We start with a nanobody modelled against a deazaflavin-dependent oxidoreductase of the nitroreductase family, from Actinomycetes.

Here is the nanobody: QVQLQESGGGLVQAGGSLRLSCVASGRTDSINWMVWFRQAPGKERKFVAAINAGTIIYAESVKGRFTISRDNAKNTVHLQMNSLKPEDTAVYYCHSGRLFSRPSYWGKGTQVTVSS

And here is its target: MNRVEHTGHMRNTQRPSPPTGVKRRLLRAPVTLYRWHLGGLLGHRFLLLEHVGRRSGKTRQVVLEVVDHDDASDSWVVAAGYGTASDWYRNLTAHPRARVQVGRRRSEVEADFLGTEEGGDLMAYYGSVHPRIGVRLCKSMGFDVDGTPEDFREAGRHIHFVRLRPVRA

The predicted pose of the binder on its target:
């Protein structure tokens, strides 16, 4: 059987269910996962996000994993590993202008926050077009999916995606 | 390498219908997915519908009202939009290629305006 889900009391075989809290990893997606399983994303690693603290007004820095990068538009997609509890996510909500640095290259960006329905729609589409990458992405965020568009959609509703678009584009 | 051209936009009353078309030209032999996105004023560009040889995917907000179809002989994708609402007002873009990486091909867009 090549498609065996974990059979603890939380198996998702017949009906979609939210992943359990214990299966949701709040730390970080493994860099090795991106290198081995994300195909055209080889070479995308981490970005430094420089943003404004919502209460202090001071410059804050955080290192985030890049989920995807569009060279033509020079935009990055990141996901909040701690969801809306992430300070950087809340800071960008209040002040969506920020600066990103990848390697030596710096860019001014504006944050686009994907809503729950949009995250679901995006994941349904993205996971169906890139099924191996989609399954790995969901798993790195703590969600086991069966590879159907409907299951990708449910996982995507729980993933908080942010698109960082260059402001001079 | 791929050029996309949308057409069929316009002004329509709520409850009405429009049919959008997107014609692909250039190196179309590499096209697998054809996708519609839309962008309302002041909003980000959002997914509407996608089609390949075996799969059709709709955004939840348009499911049951919009129908995507593809004419491979003409390298054309269509979006039949029924039961239009004012919130469907947007510039509609045709997309092919990868969503967040290259290659990524976009059309120039076609305006759809739905009046109440």
């Amino acid at each position: 059987m090549n498609r065996v889900e974990h059979t603890g009391h939380m198996r998702n075989t017949q009906r979609p269910s939210p992943p359990t809290g214990v299966k949701r990893r709040l730390l970080r997606a493994p860099v090795t996962l991106y290198r081995w399983h994300l195909g055209g994303l080889l070479g995308h690693r981490f970005l430094l996000l420089e943003h404004v603290g919502r209460r202090s007004g001071k410059t804050r820095q955080v290192v985030l994993e890049v989920v995807d990068h569009d060279d033509a538009s020079d935009s990055w997609v990141v996901a909040a590993g701690y969801g809306t509890a992430s300070d950087w996510y809340r800071n960008l909500t209040a002040h969506p202008r920020a600066r990103v640095q990848v390697g030596r290259r710096r860019s001014e960006v504006e944050a686009d926050f994907l809503g729950t329905e949009e995250g679901g729609d995006l994941m349904a589409y993205y996971g169906s077009v890139h099924p191996r990458i989609g399954v790995r992405l969901c798993k790195s965020m703590g969600f086991d999916v069966d590879g159907t568009p409907e299951d990708f959609r449910e996982a995507g509703r729980h993933i908080h995606f942010v698109r960082l678009r260059p402001v001079r584009a | 390498q791929v050029q996309l051209q949308e057409s069929g936009g316009g002004l329509v009353q709520a409850g009405g219908s429009l049919r959008l078309s997107c014609v692909a030209s250039g190196r179309t032999d590499s096209i697998n997915w054809m996708v519609w996105f839309r962008q309302a004023p002041g909003k980000e560009r959002k997914f509407v519908a996608a089609i390949n040889a075996g799969t059709i995917i709709y955004a939840e907000s348009v499911k049951g009202r919009f129908t995507i179809s593809r004419d491979n002989a003409k390298n054309t994708v269509h979006l039949q939009m029924n039961s239009l609402k004012p919130e469907d007002t947007a510039v509609y873009y045709c997309h092919s290629g990868r969503l967040f990486s290259r290659p990524s091909y976009w059309g120039k867009g076609t305006q759809v305006t739905v009046s109440s």

Residues are numbered sequentially along each chain, without an antibody scheme. The binder gathers Val35, Phe47, Ala50 and Leu99 around Tyr125 on a target helix. On that same helix, target Ala124 meets binder Ile57, and target Ser128 and Val129 meet binder Trp33. Nearby, the binder's Glu60 forms a salt bridge with the target's Arg153.

Every structure and every effect on binding here is computed, not measured. Each candidate adds binder mutations to the working design, the best one so far.

We begin in CDR3 with R102P and S104T. Arg102 only grazes target Asp71, and Ser104 has no regular partner. Predicted binding is about the same, so neither is kept. Pro102 brushes target His44 and Thr104 hydrogen-bonds to Asp71, evidently without net benefit.

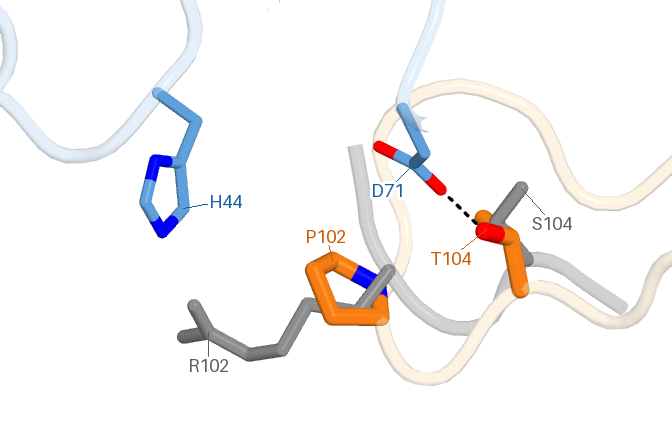
R102P and S104T near target His44 and Asp71, with old side chains gray, new ones orange and target residues blue. In every panel, a dashed line is a polar contact in that particular model; only those that persist from model to model count as bonds in the text.

Next come I57D, Y58H and L99V. Ile57 and Leu99 rest on target Ala124 and Tyr125, while the backbone of Tyr58 hydrogen-bonds to target Arg153. The combination is expected to hurt. No reliable pose emerges, though placing a charged aspartate against a nonpolar patch is a plausible cost.

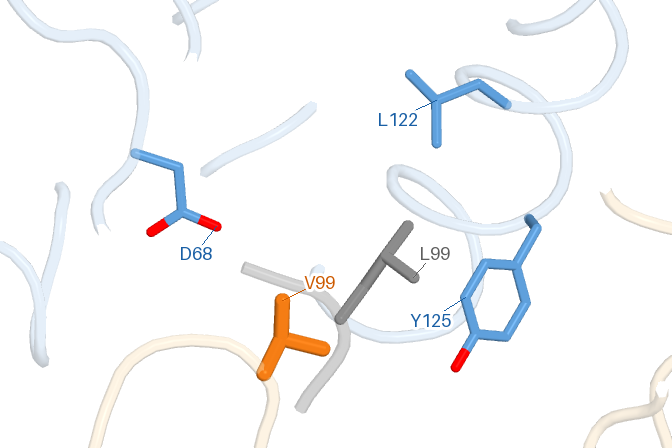
L99V with target Asp68, Leu122 and Tyr125.

Now take I57Q with S101H, replacing the isoleucine on target Ala124 and a CDR3 serine with no lasting contact. The modelled interaction gets weaker. The binder's placement is uncertain, so we can only suspect that polar glutamine substitutes poorly for isoleucine.

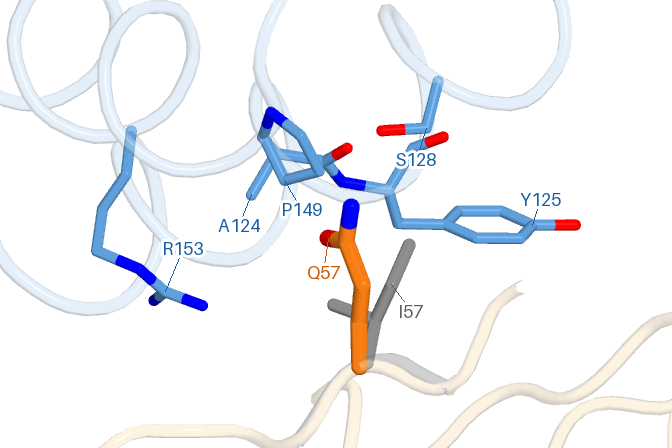
I57Q with target Ala124, Ser128 and Pro149.

What about I57V with S104D? This trims the side chain on target Ala124 and puts a charge on the unengaged Ser104. The candidate is inferior by the score and cannot be placed with confidence. Asp104 might be repelled by target Asp71, but the two mutations are not separated here.

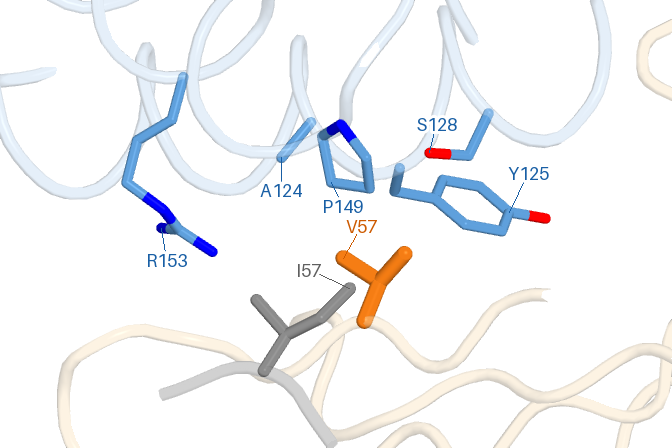
I57V with target Ala124, Tyr125 and Pro149.

S101L and S104T change two CDR3 serines, neither in steady touch with the target. The modelled interaction holds level, and we stay with the starting design. The new side chains find no partners either, although binder Leu99 picks up target His130.

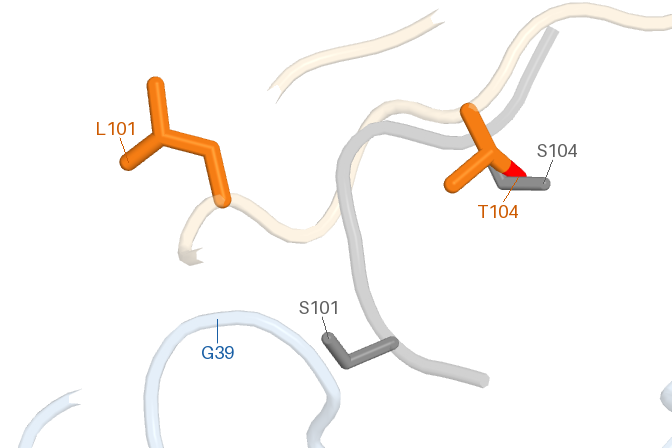
S101L and S104T with target Gly39.

A50V enlarges a residue lying against target Tyr125, and R98W replaces an arginine that skims target His130. Predicted binding is weaker. There is no trustworthy pose to inspect, but valine may crowd the tyrosine, or tryptophan may disturb CDR3.

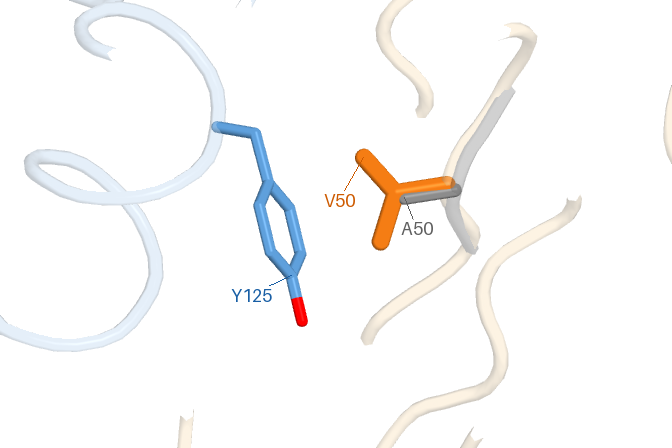
A50V beside target Tyr125.

Consider A53E, I56T and P103A, all at loop positions with no consistent target contact. Together they are expected to hurt. The pose becomes uncertain, and direct contacts do not explain why; altered loop shape is one possibility.

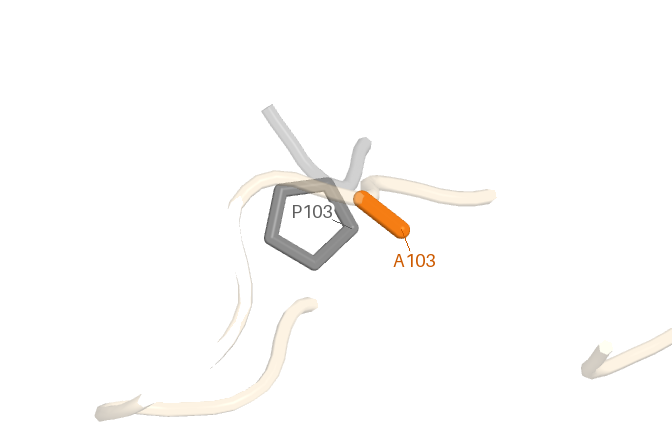
P103A, with no target residue close enough to draw.

The next candidate carries W33L, A59L and R102S. Trp33 covers target Ser128 and Val129, while Ala59 and Arg102 just reach target Asp121 and Asp71. By the score, it is inferior. No convincing pose remains, perhaps because leucine cannot replace tryptophan's broad surface.

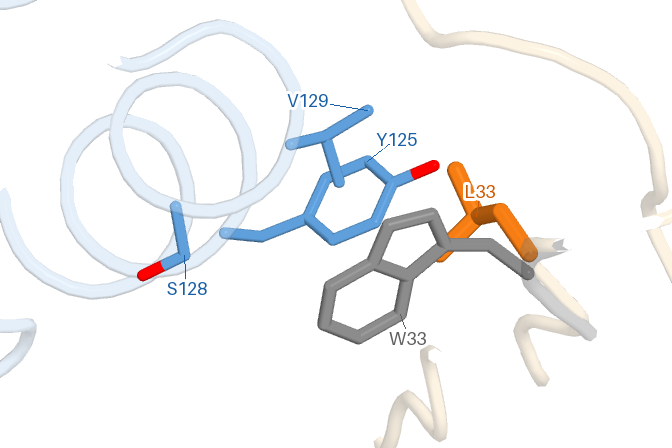
W33L with target Tyr125, Ser128 and Val129.

With A59R, R98E and S101N, we alter light contacts to target Asp121 and His130, along with the free Ser101. The modelled interaction weakens. The binder finds no dependable position, so any attraction between Arg59 and the target's nearby acids seems insufficient to carry this set.

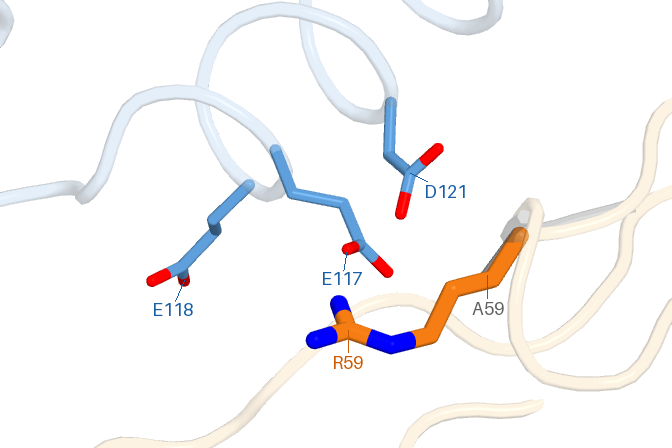
A59R with target Glu117, Glu118 and Asp121.

I57V returns, now with L99S. Ile57 lies on target Ala124, and Leu99 on target Tyr125. Predicted binding is far stronger, and this becomes the working design. Val57 keeps Ala124 and adds target Pro149, while Ser99 has no stable contact. Binder Trp106 gains a hydrogen bond to target Asp71, and binder Ser61 loses one to target Glu117. Since I57V also appeared in a weaker candidate, its companion matters; a small polar residue at 99 may let CDR3 settle differently.

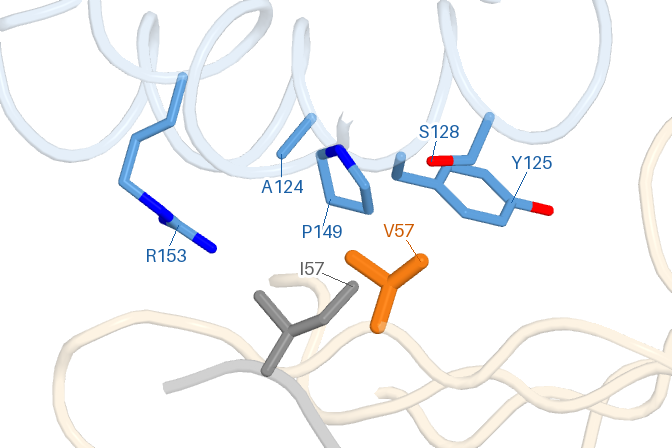
I57V with target Ala124, Tyr125 and Pro149.

From there we make F100Q and P103L. Phe100, originally against target Asp68 and Tyr126, now leans on target Arg45, and Pro103 stays clear of the target. The modelled interaction gets much stronger, so both mutations carry forward.

The pose shifts. Gln100 lies against target His130 and Arg132, with a backbone hydrogen bond to His130, while Leu103 remains unengaged. Binder Asn52 and Ser99 now hydrogen-bond to the target backbone at Ser128 and Val129, and binder Thr55 meets target Pro149. Some contacts go, including binder Ala50 on target Tyr125. Polar groups probably suit this stretch of accessible backbone, though removing the proline may also help the loop reach it.

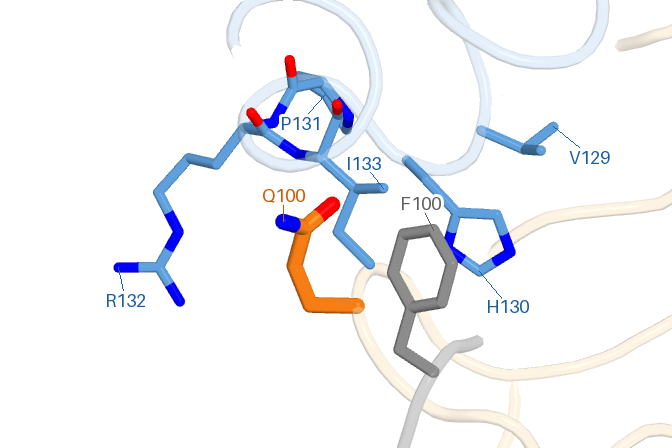
F100Q with target Val129, His130 and Arg132.

V35L and Q100N enlarge the residue on target Tyr125 and shorten the one on target His130 and Arg132. Predicted binding hardly moves, and the working design stands. Leu35 still meets Tyr125, and Asn100 adds hydrogen bonds to the target backbone at Arg132 and Ile133. Either amide appears to serve at 100.

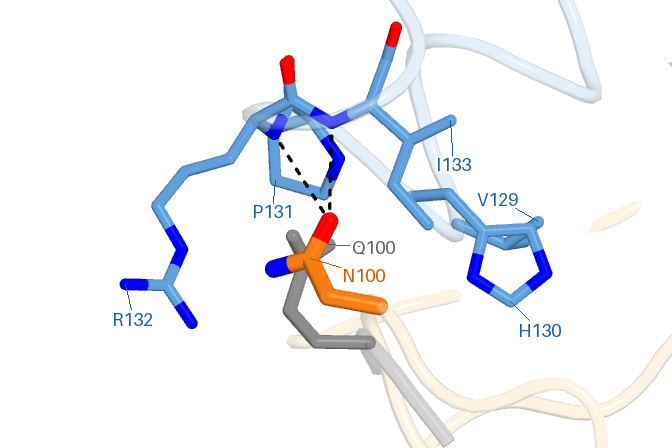
Q100N with target His130, Arg132 and Ile133.

Now try A59Y and Q100F. Ala59 sits at the fringe of target Asp121, and Gln100 holds target His130 and Arg132. This pair is expected to hurt badly. No reliable pose is found. Losing the amide is a likely cause, although bulk at 59 could contribute.

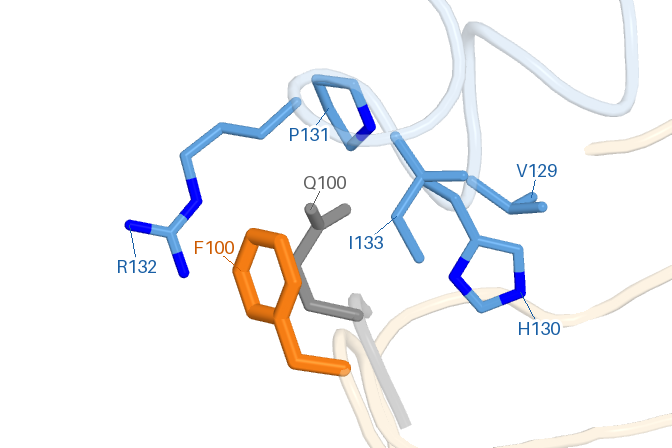
Q100F with target His130, Pro131 and Arg132.

T55A, V57P and R102S follow. Thr55 touches target Pro149, Val57 spans target Ala124 and Pro149, and Arg102 sits near the like charge of target Arg45. By the score it is roughly a tie, and none is adopted. Ala55 and Pro57 preserve the packing, with proline also reaching target Ser128, so compact residues seem acceptable here. Ser102 removes the charge opposition without evident gain.

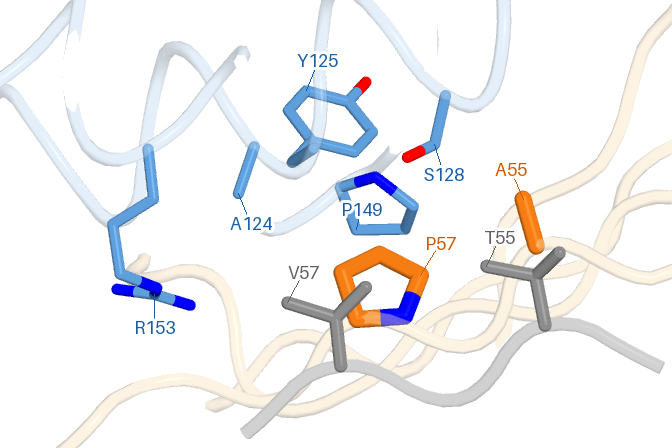
V57P and T55A with target Ala124, Ser128 and Pro149.

Q100W and S101K replace the glutamine on target His130 and Arg132 and a serine that brushes His130. Predicted binding is much weaker. Trp100 reaches target Gly43, His44, Arg45 and Val66 while still touching His130, and Lys101 meets Gly43. But binder positions 52, 99 and 100 lose their earlier hydrogen bonds, suggesting that the big ring draws the binder away from a better fit.

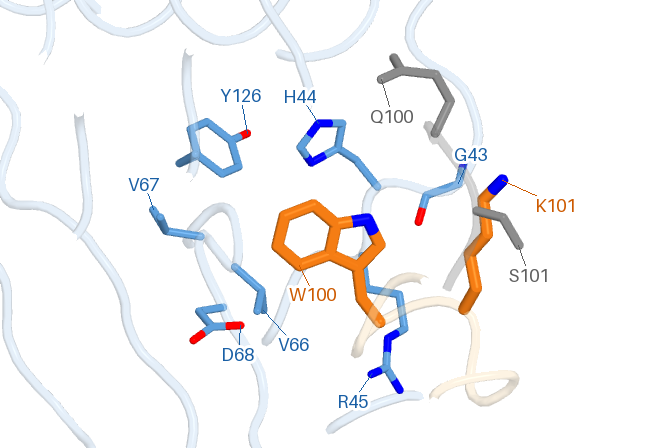
Q100W and S101K with target Gly43, His44, Arg45 and Val66.

In CDR2 we test V57F and Y58W, where Val57 contacts target Ala124 and Pro149 and the Tyr58 backbone bonds to target Arg153. The modelled interaction gets weaker. Trp58 keeps that bond, and Phe57 spreads onto target Gly127 and Ser128. However, binder Glu60 loses its packing against Arg153, and binder Gln100 its backbone bond to target His130. The added bulk may push neighbouring contacts out of register.

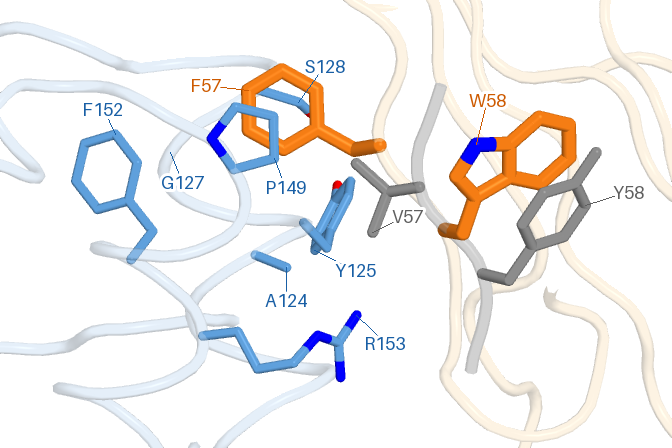
V57F and Y58W with target Ala124, Gly127, Pro149 and Arg153.

S99A and Q100G shrink the serine bonded to target Val129 and the glutamine lying on target His130 and Arg132. This candidate is inferior by the score. Ala99 makes only glancing contacts, and Gly100 retains just the backbone bond to His130, which suggests that one or both side chains contribute.

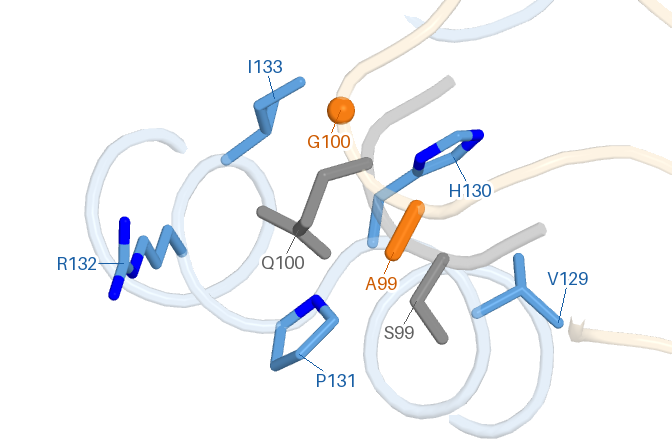
Q100G and S99A with target Val129, His130 and Arg132.

Then we have N32D, V35M and S104N. Val35 presses on target Tyr125, while Asn32 and Ser104 lack steady partners. The set is expected to help, and all three are kept. Met35 reaches both Tyr125 and target Val129, whereas Asp32 and Asn104 stay unengaged. Binder Asn52 also gains packing on Val129, and binder Val57 on Tyr125. Methionine's long, flexible chain plausibly fills space along the helix, though it was never tested alone.

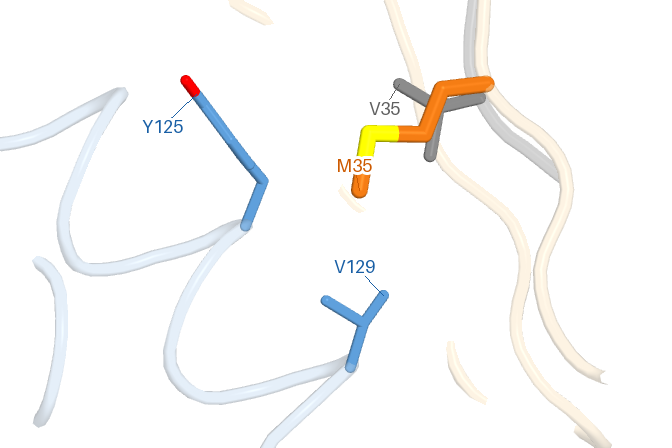
V35M with target Tyr125 and Val129.

That gives us the best design overall, carrying N32D, V35M, I57V, L99S, F100Q, P103L and S104N. Its interface is confidently modelled, and its predicted binding is far stronger than at the start.

Its sequence is: QVQLQESGGGLVQAGGSLRLSCVASGRTDSIDWMMWFRQAPGKERKFVAAINAGTIVYAESVKGRFTISRDNAKNTVHLQMNSLKPEDTAVYYCHSGRSQSRLNYWGKGTQVTVSS

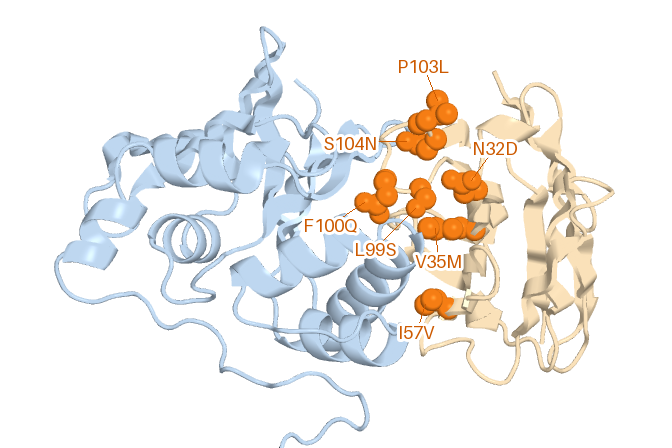
The final complex, with the target pale blue, the binder pale orange and side chains that differ from the start as orange spheres.

So what does this target want? The predictions favor a nonpolar cradle for target Tyr125 and Val129, supplied by binder Trp33, Met35, Phe37 and Phe47, and a compact valine or proline at binder 57 against target Ala124 and Pro149. Along the target backbone from Ser128 to Ile133, they favor modest polar side chains on the binder: Asn52, Ser99, and glutamine or asparagine at 100. Around these, the best model has salt bridges from binder Glu44, Lys46 and Glu60 to target Arg165, Glu118 and Arg153, respectively.

Because the mutations came in groups, the cautions are inferences. The predictions lean against aromatics at binder 100, stripping the side chains at 99 and 100, polar or bulky residues at 57, enlarging 50 or 59, and shrinking Trp33. Above all, they favor added packing only when it leaves the hydrogen bonds to the target's helix end and adjoining loop in place.